Student: How can an antibody grip a surface where greasy side chains lie among acids and bases? That is the problem posed by this cold shock domain-containing protein from an Actinomycetes bacterium.

The target: MKGVMLWFDEAKDYGFILTEDEERLYVNRDGFVDGAPVGRCARLPVRLMVAERDGRRMATEVSLVSEEPHGRARRRSTAIRASWR

The starting heavy (HC) and light (LC) variable domains: VH: EVKLLESGPGLVQPSQTLSLTCTVSGFSLTSNDVSWVRQPPGKGLEWIAAIYYDGGTAYNSALKSRLSINRDTSKSQVFLKMNSLQTEDTAIYFCTRTNPNSGFTYWGPGTMVTVSS VL: DIQMTQSPPSLSASLGDKVTITCQASQDIHTEFAWYQQKPGKAPRQLIRYAFVRSLGTPSRFSGSGSGRDFSFSISNVASEDIASYYCLQILSLSTFGAGTKLEIK

In silico complex, binder last:
């Protein structure tokens, strides 16, 4: 399915995507195929799959839709617990 | 059909306690958050309190010592109390539904509260 | 606490103008940010959510942009029904409205 990035926090290793169905989905660094976006990412188009974890829906297999290749964000942090409502 | 309706005393005296009720329909308080927002005459909007779907609460820092928000989920009601009223608390008080996906999208019509001797 | 600085406090525009309102957050709020319209005597109406997403029923002449700390709201082709006050709102931590912008048509 399609969506757009709302934001991604590089320090906390999580963010949110707004899907074409108007759902706000949590995404962590591991949810990205080619690494999380670096810097401001609001409105960047993505393709994604939806998964369920602990009864919560989240984005997985997220790929940025771009005309040019982007540098992939490196994993530098330890495992991060996601917090969402 | 989502609806929110505020009810309150209209006129109160300084130092008294304000009690407001928000009666909701068309959604569950256990799946949605409710906030209170006030607006003094001719002034801007001020968020003052929220009660979340899980029963957690949050308050505007400047008003926190005077505020209490509670709910009765079986009656679909949210209650706001404000102690030690002052004339500066004169405002229209709105309740509004919030959730992570949409923000403040449904509002009641508001209820006027006048704090005067 | 997060403070929101909204500018300008008032605007006067002619029909058909483009107008722009700005808000600045005291800290990074990502896109946890919305714009509201309030007509005299009525409850506020959400126009834009997530800084840039038009809410249902919002005309396309209304737009929002920005992320982080700096946000803009624009009305293209201002119409007489756009006479209202406009407020920004952050919802990242607690909630904070900007002071508002009153739009008048001359």
């Amino acid at each position: 399915m399609k969506g757009v990035m709302l934001w991604f926090d590089e320090a906390k290793d999580y963010g949110f995507i707004l899907t074409e169905d108007e759902e706000r989905l949590y995404v962590n660094r591991d949810g990205f195929v080619d690494g999380a976006p670096v810097g401001r990412c609001a409105r960047l188009p993505v393709r994604l799959m939806v998964a369920e974890r602990d009864g919560r829906r989240m984005a997985t297999e997220v790929s940025l839709v771009s005309e040019e290749p982007h540098g992939r964000a490196r994993r530098r942090s330890t495992a991060i617990r996601a917090s969402w409502r | 059909e989502v609806k929110l309706l505020e009810s309150g005393p209209g006129l109160v005296q300084p130092s008294q306690t304000l009690s407001l009720t928000c009666t909701v329909s068309g959604f569950s308080l256990t799946s949605n958050d409710v906030s209170w927002v006030r607006q003094p005459p001719g002034k801007g909007l001020e968020w003052i309190a929220a009660i979340y779907y899980d029963g957690g609460t949050a308050y505007n820092s400047a008003l926190k010592s005077r505020l209490s928000i509670n709910r009765d989920t079986s009656k679909s009601q949210v209650f706001l109390k404000m102690n030690s009223l002052q004339t500066e608390d004169t405002a229209i008080y709105f309740c509004t539904r919030t959730n992570p996906n949409s923000g403040f999208t449904y509002w009641g019509p508001g209820t006027m509260v006048t704090v005067s001797s | 606490d997060i403070q929101m600085t909204q500018s300008p406090p008032s605007l006067s525009a002619s029909l058909g103008d483009k107008v722009t309102i700005t808000c600045q957050a005291s800290q990074d709020i990502h896109t946890e940010f919305a714009w509201y319209q309030q007509k005299p005597g009525k409850a506020p109406r959400q126009l834009i959510r997530y800084a840039f997403v038009r809410s249902l029923g919002t005309p396309s002449r209304f737009s929002g942009s920005g992320s982080g700390r700096d946000f803009s709201f624009s009305i293209s082709n201002v119409a007489s029904e756009d006479i209202a006050s406009y407020y920004c709102l952050q919802i990242l931590s607690l909630s904070t409205f900007g002071a508002g912008t009153k739009l008048e048509i001359k």

Tutor: It has to cover the greasy parts while giving buried polar groups partners. Nothing here has been made or tested; structures and outcomes alike are predictions. Numbering is sequential along each chain, and residues without HC or LC are the target's.

Student: In the first round, do HC D33→A, LC E32→T and LC Y50→W give firmer binding?

Tutor: No, far weaker in the prediction, with no reliable pose. HC D33 paired with R85, LC E32 bonded to W7 and R24, and LC Y50 lay against L6, L18 and R24. Losing two salt bridges could explain it, but so could the bulkier ring.

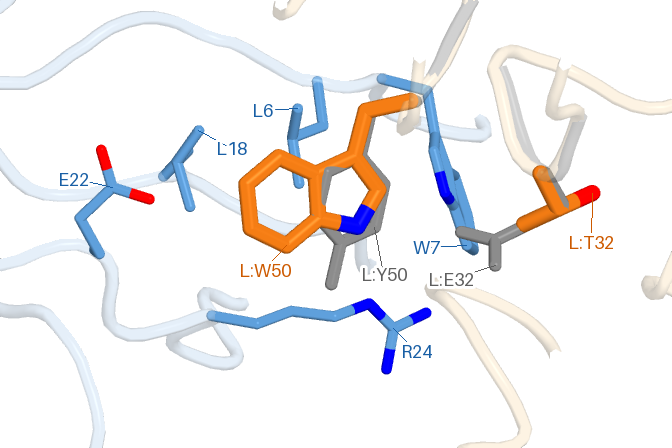
LC Y50→W and E32→T overlaid on the earlier pose near L6, W7 and R24, with old side chains gray, new ones orange and target residues blue. In every panel, a dashed line is a polar contact in that particular model; the text goes by what most predictions agree on, which may be fewer bonds.

Student: Judge HC P100→N. Does binding drop?

Tutor: No, predicted binding climbs, and this becomes the working design. This CDR-H3 position trades contact with R85 for packing on R24, although HC N101 loses its hydrogen bond to R24's backbone. Removing proline may let the loop settle differently.

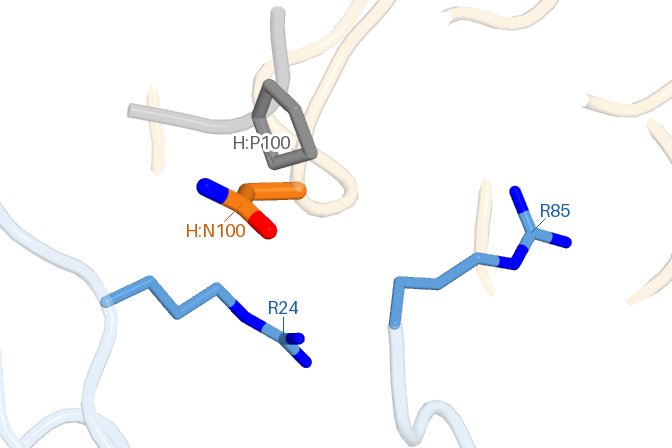
HC P100→N with R24 and R85.

Student: How do HC G56→S, LC F52→W and LC L92→Y alter recognition?

Tutor: Modelled recognition improves, so all three carry forward. Two previously idle positions gain partners: HC S56 hydrogen-bonds to R85, and LC Y92 packs on W7, as LC E32 now does. LC W52 still covers V4, L6 and R43, though not A42. The credit can't be divided.

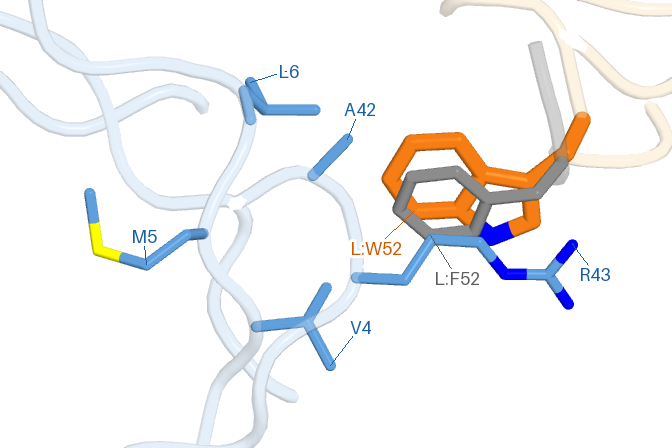
LC F52→W with V4, L6, A42 and R43.

Student: Is LC R49→Y likely to make the binder stickier?

Tutor: No, it is predicted to be far less sticky, and no dependable pose emerges. This framework arginine formed a salt bridge with E22. Tyrosine has no positive charge to offer, which suggests that the pairing matters.

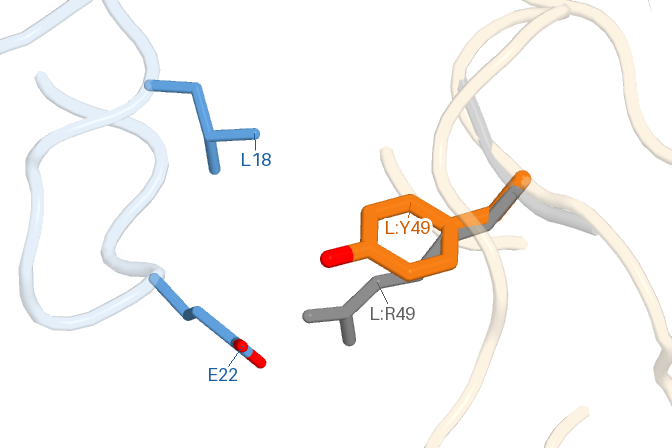
LC R49→Y overlaid on the earlier pose near L18 and E22.

Student: Will the target be bound less tightly after HC Y52→I?

Tutor: No, about equally tightly by the prediction, so we keep tyrosine. Its CDR-H2 ring rested on R85, which isoleucine only grazes. That contact at the target's tip apparently contributes little.

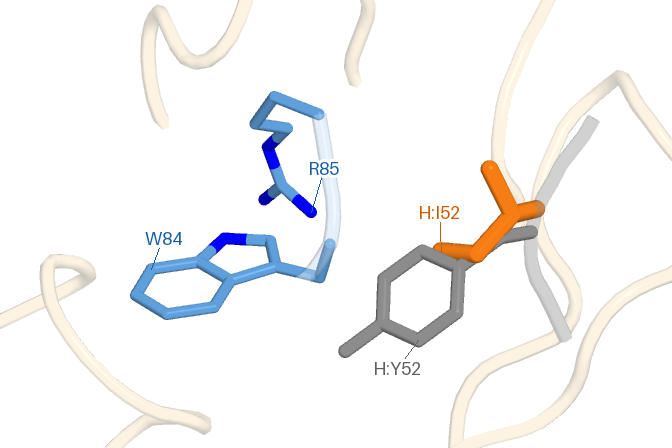
HC Y52→I with W84 and R85.

Student: Choose a label for HC N100→H, HC F104→H and LC L94→G: beneficial, detrimental or neutral.

Tutor: Beneficial, as computed, and all three join the working design. HC H104 hydrogen-bonds to E22, which phenylalanine's side chain cannot do. HC S102 pairs backbones with E22, while HC N101 packs on E23 and regains R24's backbone. Meanwhile HC H100 only brushes R24, LC V53 leaves L18, and LC 94 still has no steady contact. The closer fit along this strand plausibly explains the gain, though no mutation is isolated.

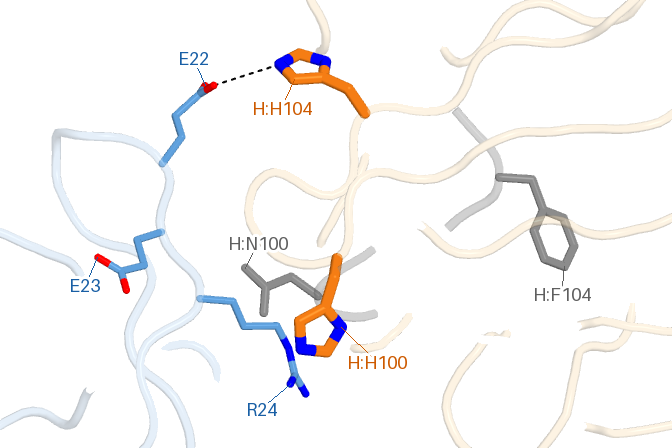
HC N100→H and F104→H with E22, E23 and R24.

Student: I'm curious whether LC T31→Y holds the target more firmly.

Tutor: No, much less firmly in the model, without a trustworthy pose. The CDR-L1 threonine hydrogen-bonded to L6's backbone. Tyrosine's hydroxyl sits much farther out, probably too far to replace that bond.

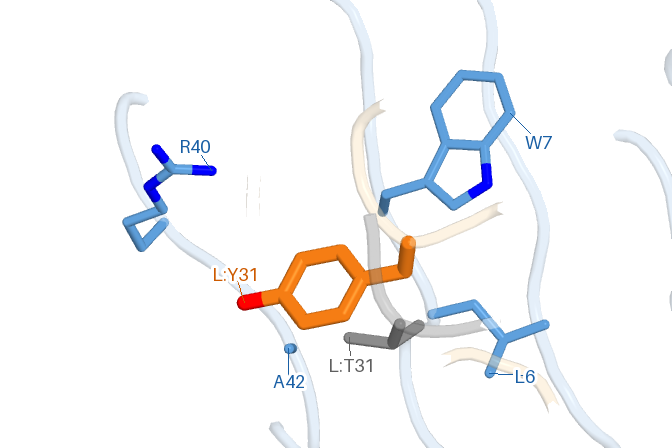
LC T31→Y with L6, W7, R40 and A42.

Student: Does binding drop with HC H100→P, LC H30→L and LC W52→F?

Tutor: Yes, predicted binding drops sharply. LC L30 keeps W7 but loses the histidine's contact with D9. LC F52 covers the same patch as tryptophan, and HC P100 skims R24 and R85. The pose shifts, adding contacts with L18 and R43 but breaking CDR-H3's backbone bonds to E22 and R24, which may be the larger cost.

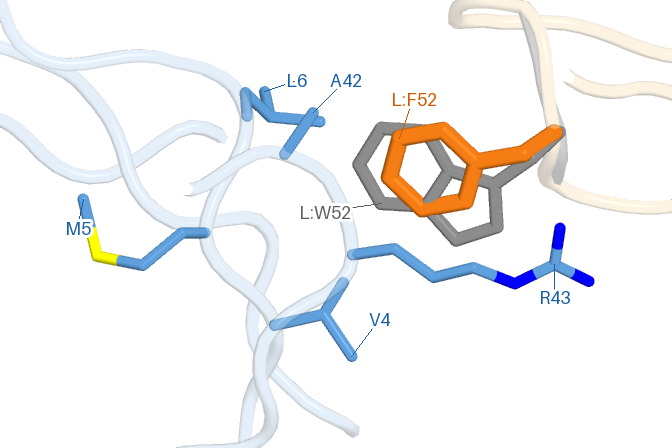
LC W52→F near V4, L6 and R43, with the old binder overlaid on the new pose.

Student: What do HC N101→S, HC S102→G and LC W52→R do to recognition?

Tutor: Computed recognition worsens greatly, leaving no convincing pose. The two HC residues held the strand from E22 to R24, and glycine may loosen their loop. Arginine at LC 52 would also bring positive charge to greasy V4 and L6, beside R43. Either could be responsible.

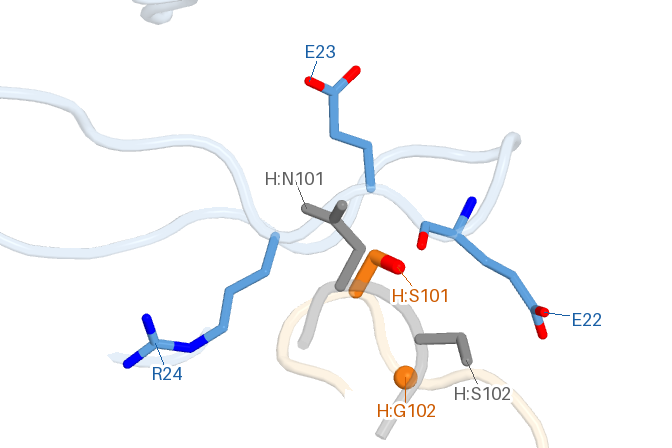
HC N101→S and S102→G overlaid on the earlier pose near E22, E23 and R24.

Student: Are HC S102→N, LC R49→G and LC Y92→L likely to add stickiness?

Tutor: No, far less stickiness is expected. E22 loses both its salt bridge to LC R49 and its backbone bond to HC 102. LC 92 swaps faint contacts around W7 for one with R85. HC N101 leaves E23 and rearranges its bond to R24. Stripping partners from E22 seems the likeliest cause.

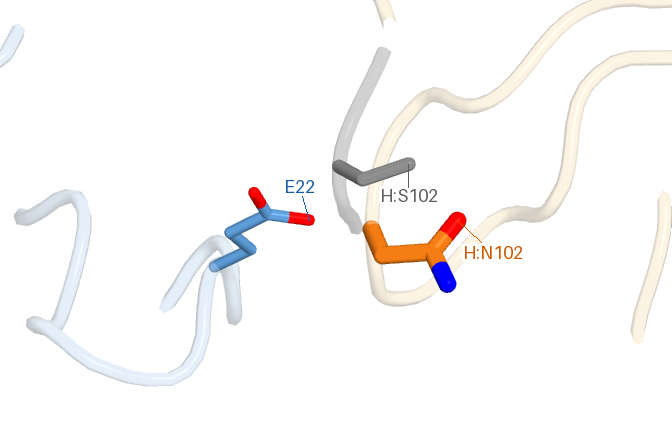
HC S102→N with E22.

Student: Is the target held less tightly with HC H100→P, LC H30→F and LC W52→F?

Tutor: No, predicted binding is about equal, so the working design stands. LC F30 packs on both W7 and D9, the other two positions keep their contacts, and CDR-H3's bonds survive. Only LC 30 differs from the earlier leucine variant, so a flat ring appears to suit that spot better than a branched chain.

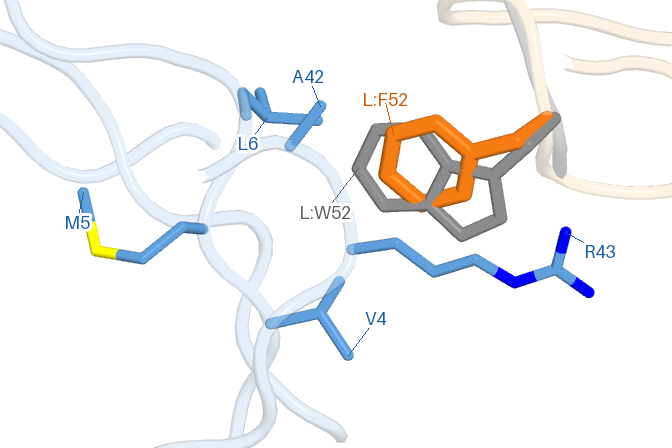
LC W52→F beside V4, L6, A42 and R43, with the old binder overlaid on the new pose.

Student: Which label fits LC E32→M, R49→S and Y92→I?

Tutor: Strongly detrimental in the prediction, with no credible pose. Methionine cannot replace glutamate's charge pairing with R24 or its hydrogen bond to W7, and serine forfeits the salt bridge to E22. LC Y92 made only light contacts, so I suspect the lost charges.

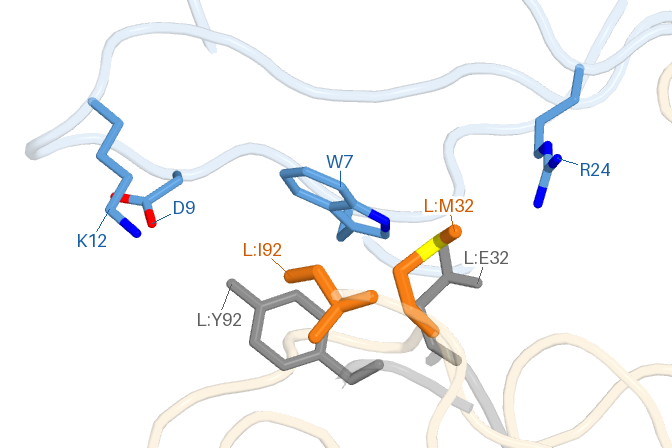
LC E32→M and Y92→I with W7, D9, K12 and R24.

Student: Does LC H30→G leave the target more firmly bound?

Tutor: No, less firmly, as modelled. Glycine loses D9 and scarcely reaches W7, and LC W52 slips off A42. This again suggests that LC 30 benefits from a ring.

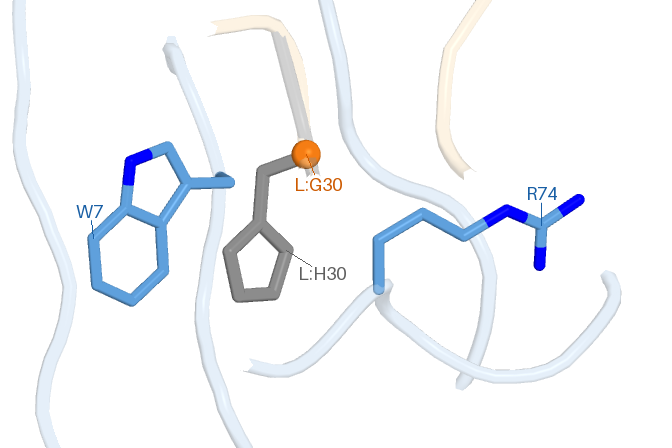
LC H30→G near W7, with the old binder overlaid on the new pose.

Student: Judge LC T31→F, Y50→I and W52→E. Does binding fall?

Tutor: Yes, predicted binding falls steeply. LC F31 trades the backbone bond for packing on L6, A42 and R43. LC I50 loses L18, and LC E52 gains a salt bridge to R43 but abandons V4 and L6. The pose moves, and CDR-H3 loses its backbone pairing with E22. New HC contacts, including R56 and R57, apparently don't compensate.

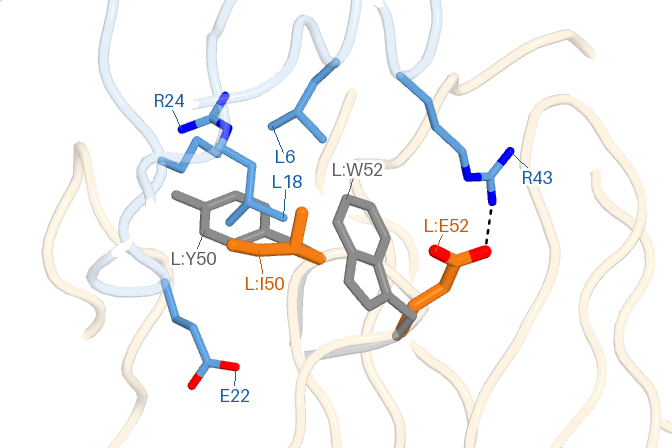
LC Y50→I and W52→E near L6, L18 and R43, with the old binder overlaid on the new pose.

Student: How does LC T31→I affect recognition?

Tutor: Recognition is predicted to worsen. Isoleucine packs on L6 and W7, but the bond to L6's backbone disappears, and LC Y50 loses R24. Since isoleucine branches like threonine, the missing hydroxyl is a likely reason.

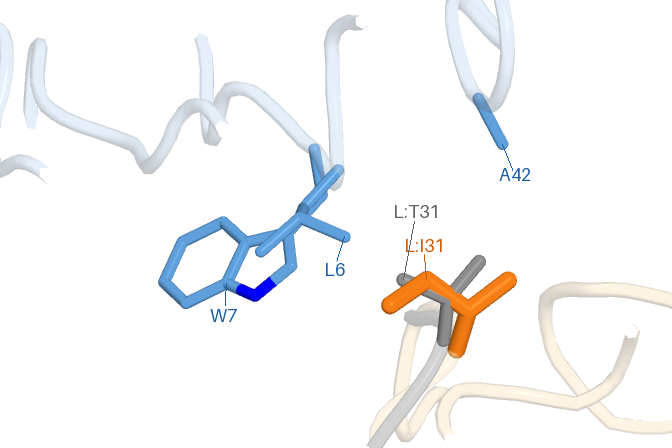
LC T31→I with L6, W7 and A42.

Student: Would HC S102→N, LC Y50→I and LC Y92→R make it stickier?

Tutor: No, far less sticky by the prediction, and the pose is uncertain. The mutations alter a partner of E22, remove the ring covering L6, L18 and R24, and put positive charge near K12. Their effects can't be separated.

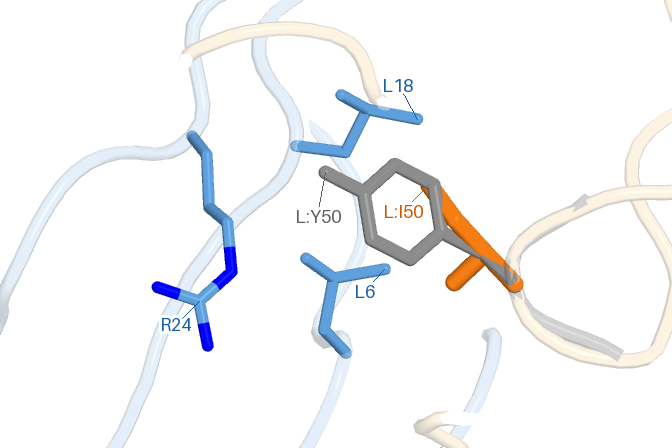
LC Y50→I overlaid on the earlier pose near L6, L18 and R24.

Student: Which design comes out best?

Tutor: The working design from round six, predicted to bind far better than the start. It carries HC G56→S, P100→H and F104→H, plus LC F52→W, L92→Y and L94→G.

Its sequences: VH: EVKLLESGPGLVQPSQTLSLTCTVSGFSLTSNDVSWVRQPPGKGLEWIAAIYYDGSTAYNSALKSRLSINRDTSKSQVFLKMNSLQTEDTAIYFCTRTNHNSGHTYWGPGTMVTVSS VL: DIQMTQSPPSLSASLGDKVTITCQASQDIHTEFAWYQQKPGKAPRQLIRYAWVRSLGTPSRFSGSGSGRDFSFSISNVASEDIASYYCLQIYSGSTFGAGTKLEIK

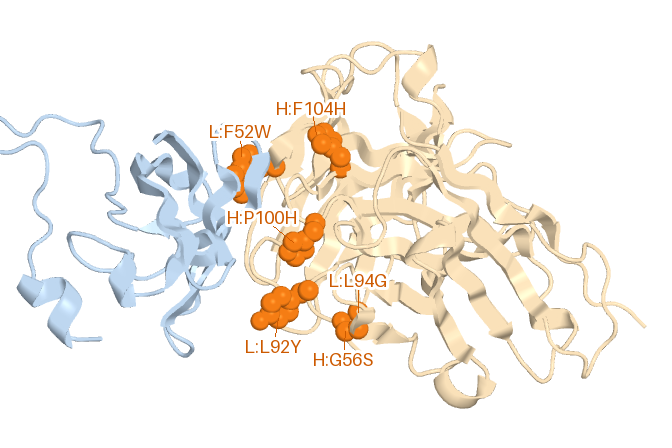
The final complex, with the target pale blue, the binder pale orange and changed side chains as orange spheres.

Student: So what does this target want?

Tutor: The predictions favor rings over its greasy face: histidine or phenylalanine at LC 30 against W7, tyrosine at LC 50 over L6 and L18, and tryptophan or phenylalanine at LC 52 over V4 and L6. They also favor well-placed polar partners: LC T31 for L6's backbone, LC E32 for W7 and R24, LC R49 and HC H104 for E22, and HC N101 and S102 along the neighboring backbone. Evidence for LC 32, LC 50 and those HC residues comes only from combined mutations, and HC 52 looks tolerant. Avoid uncharged replacements at LC 32 and 49, greasy ones at LC 31, charge at LC 52, and losing the ring at LC 30.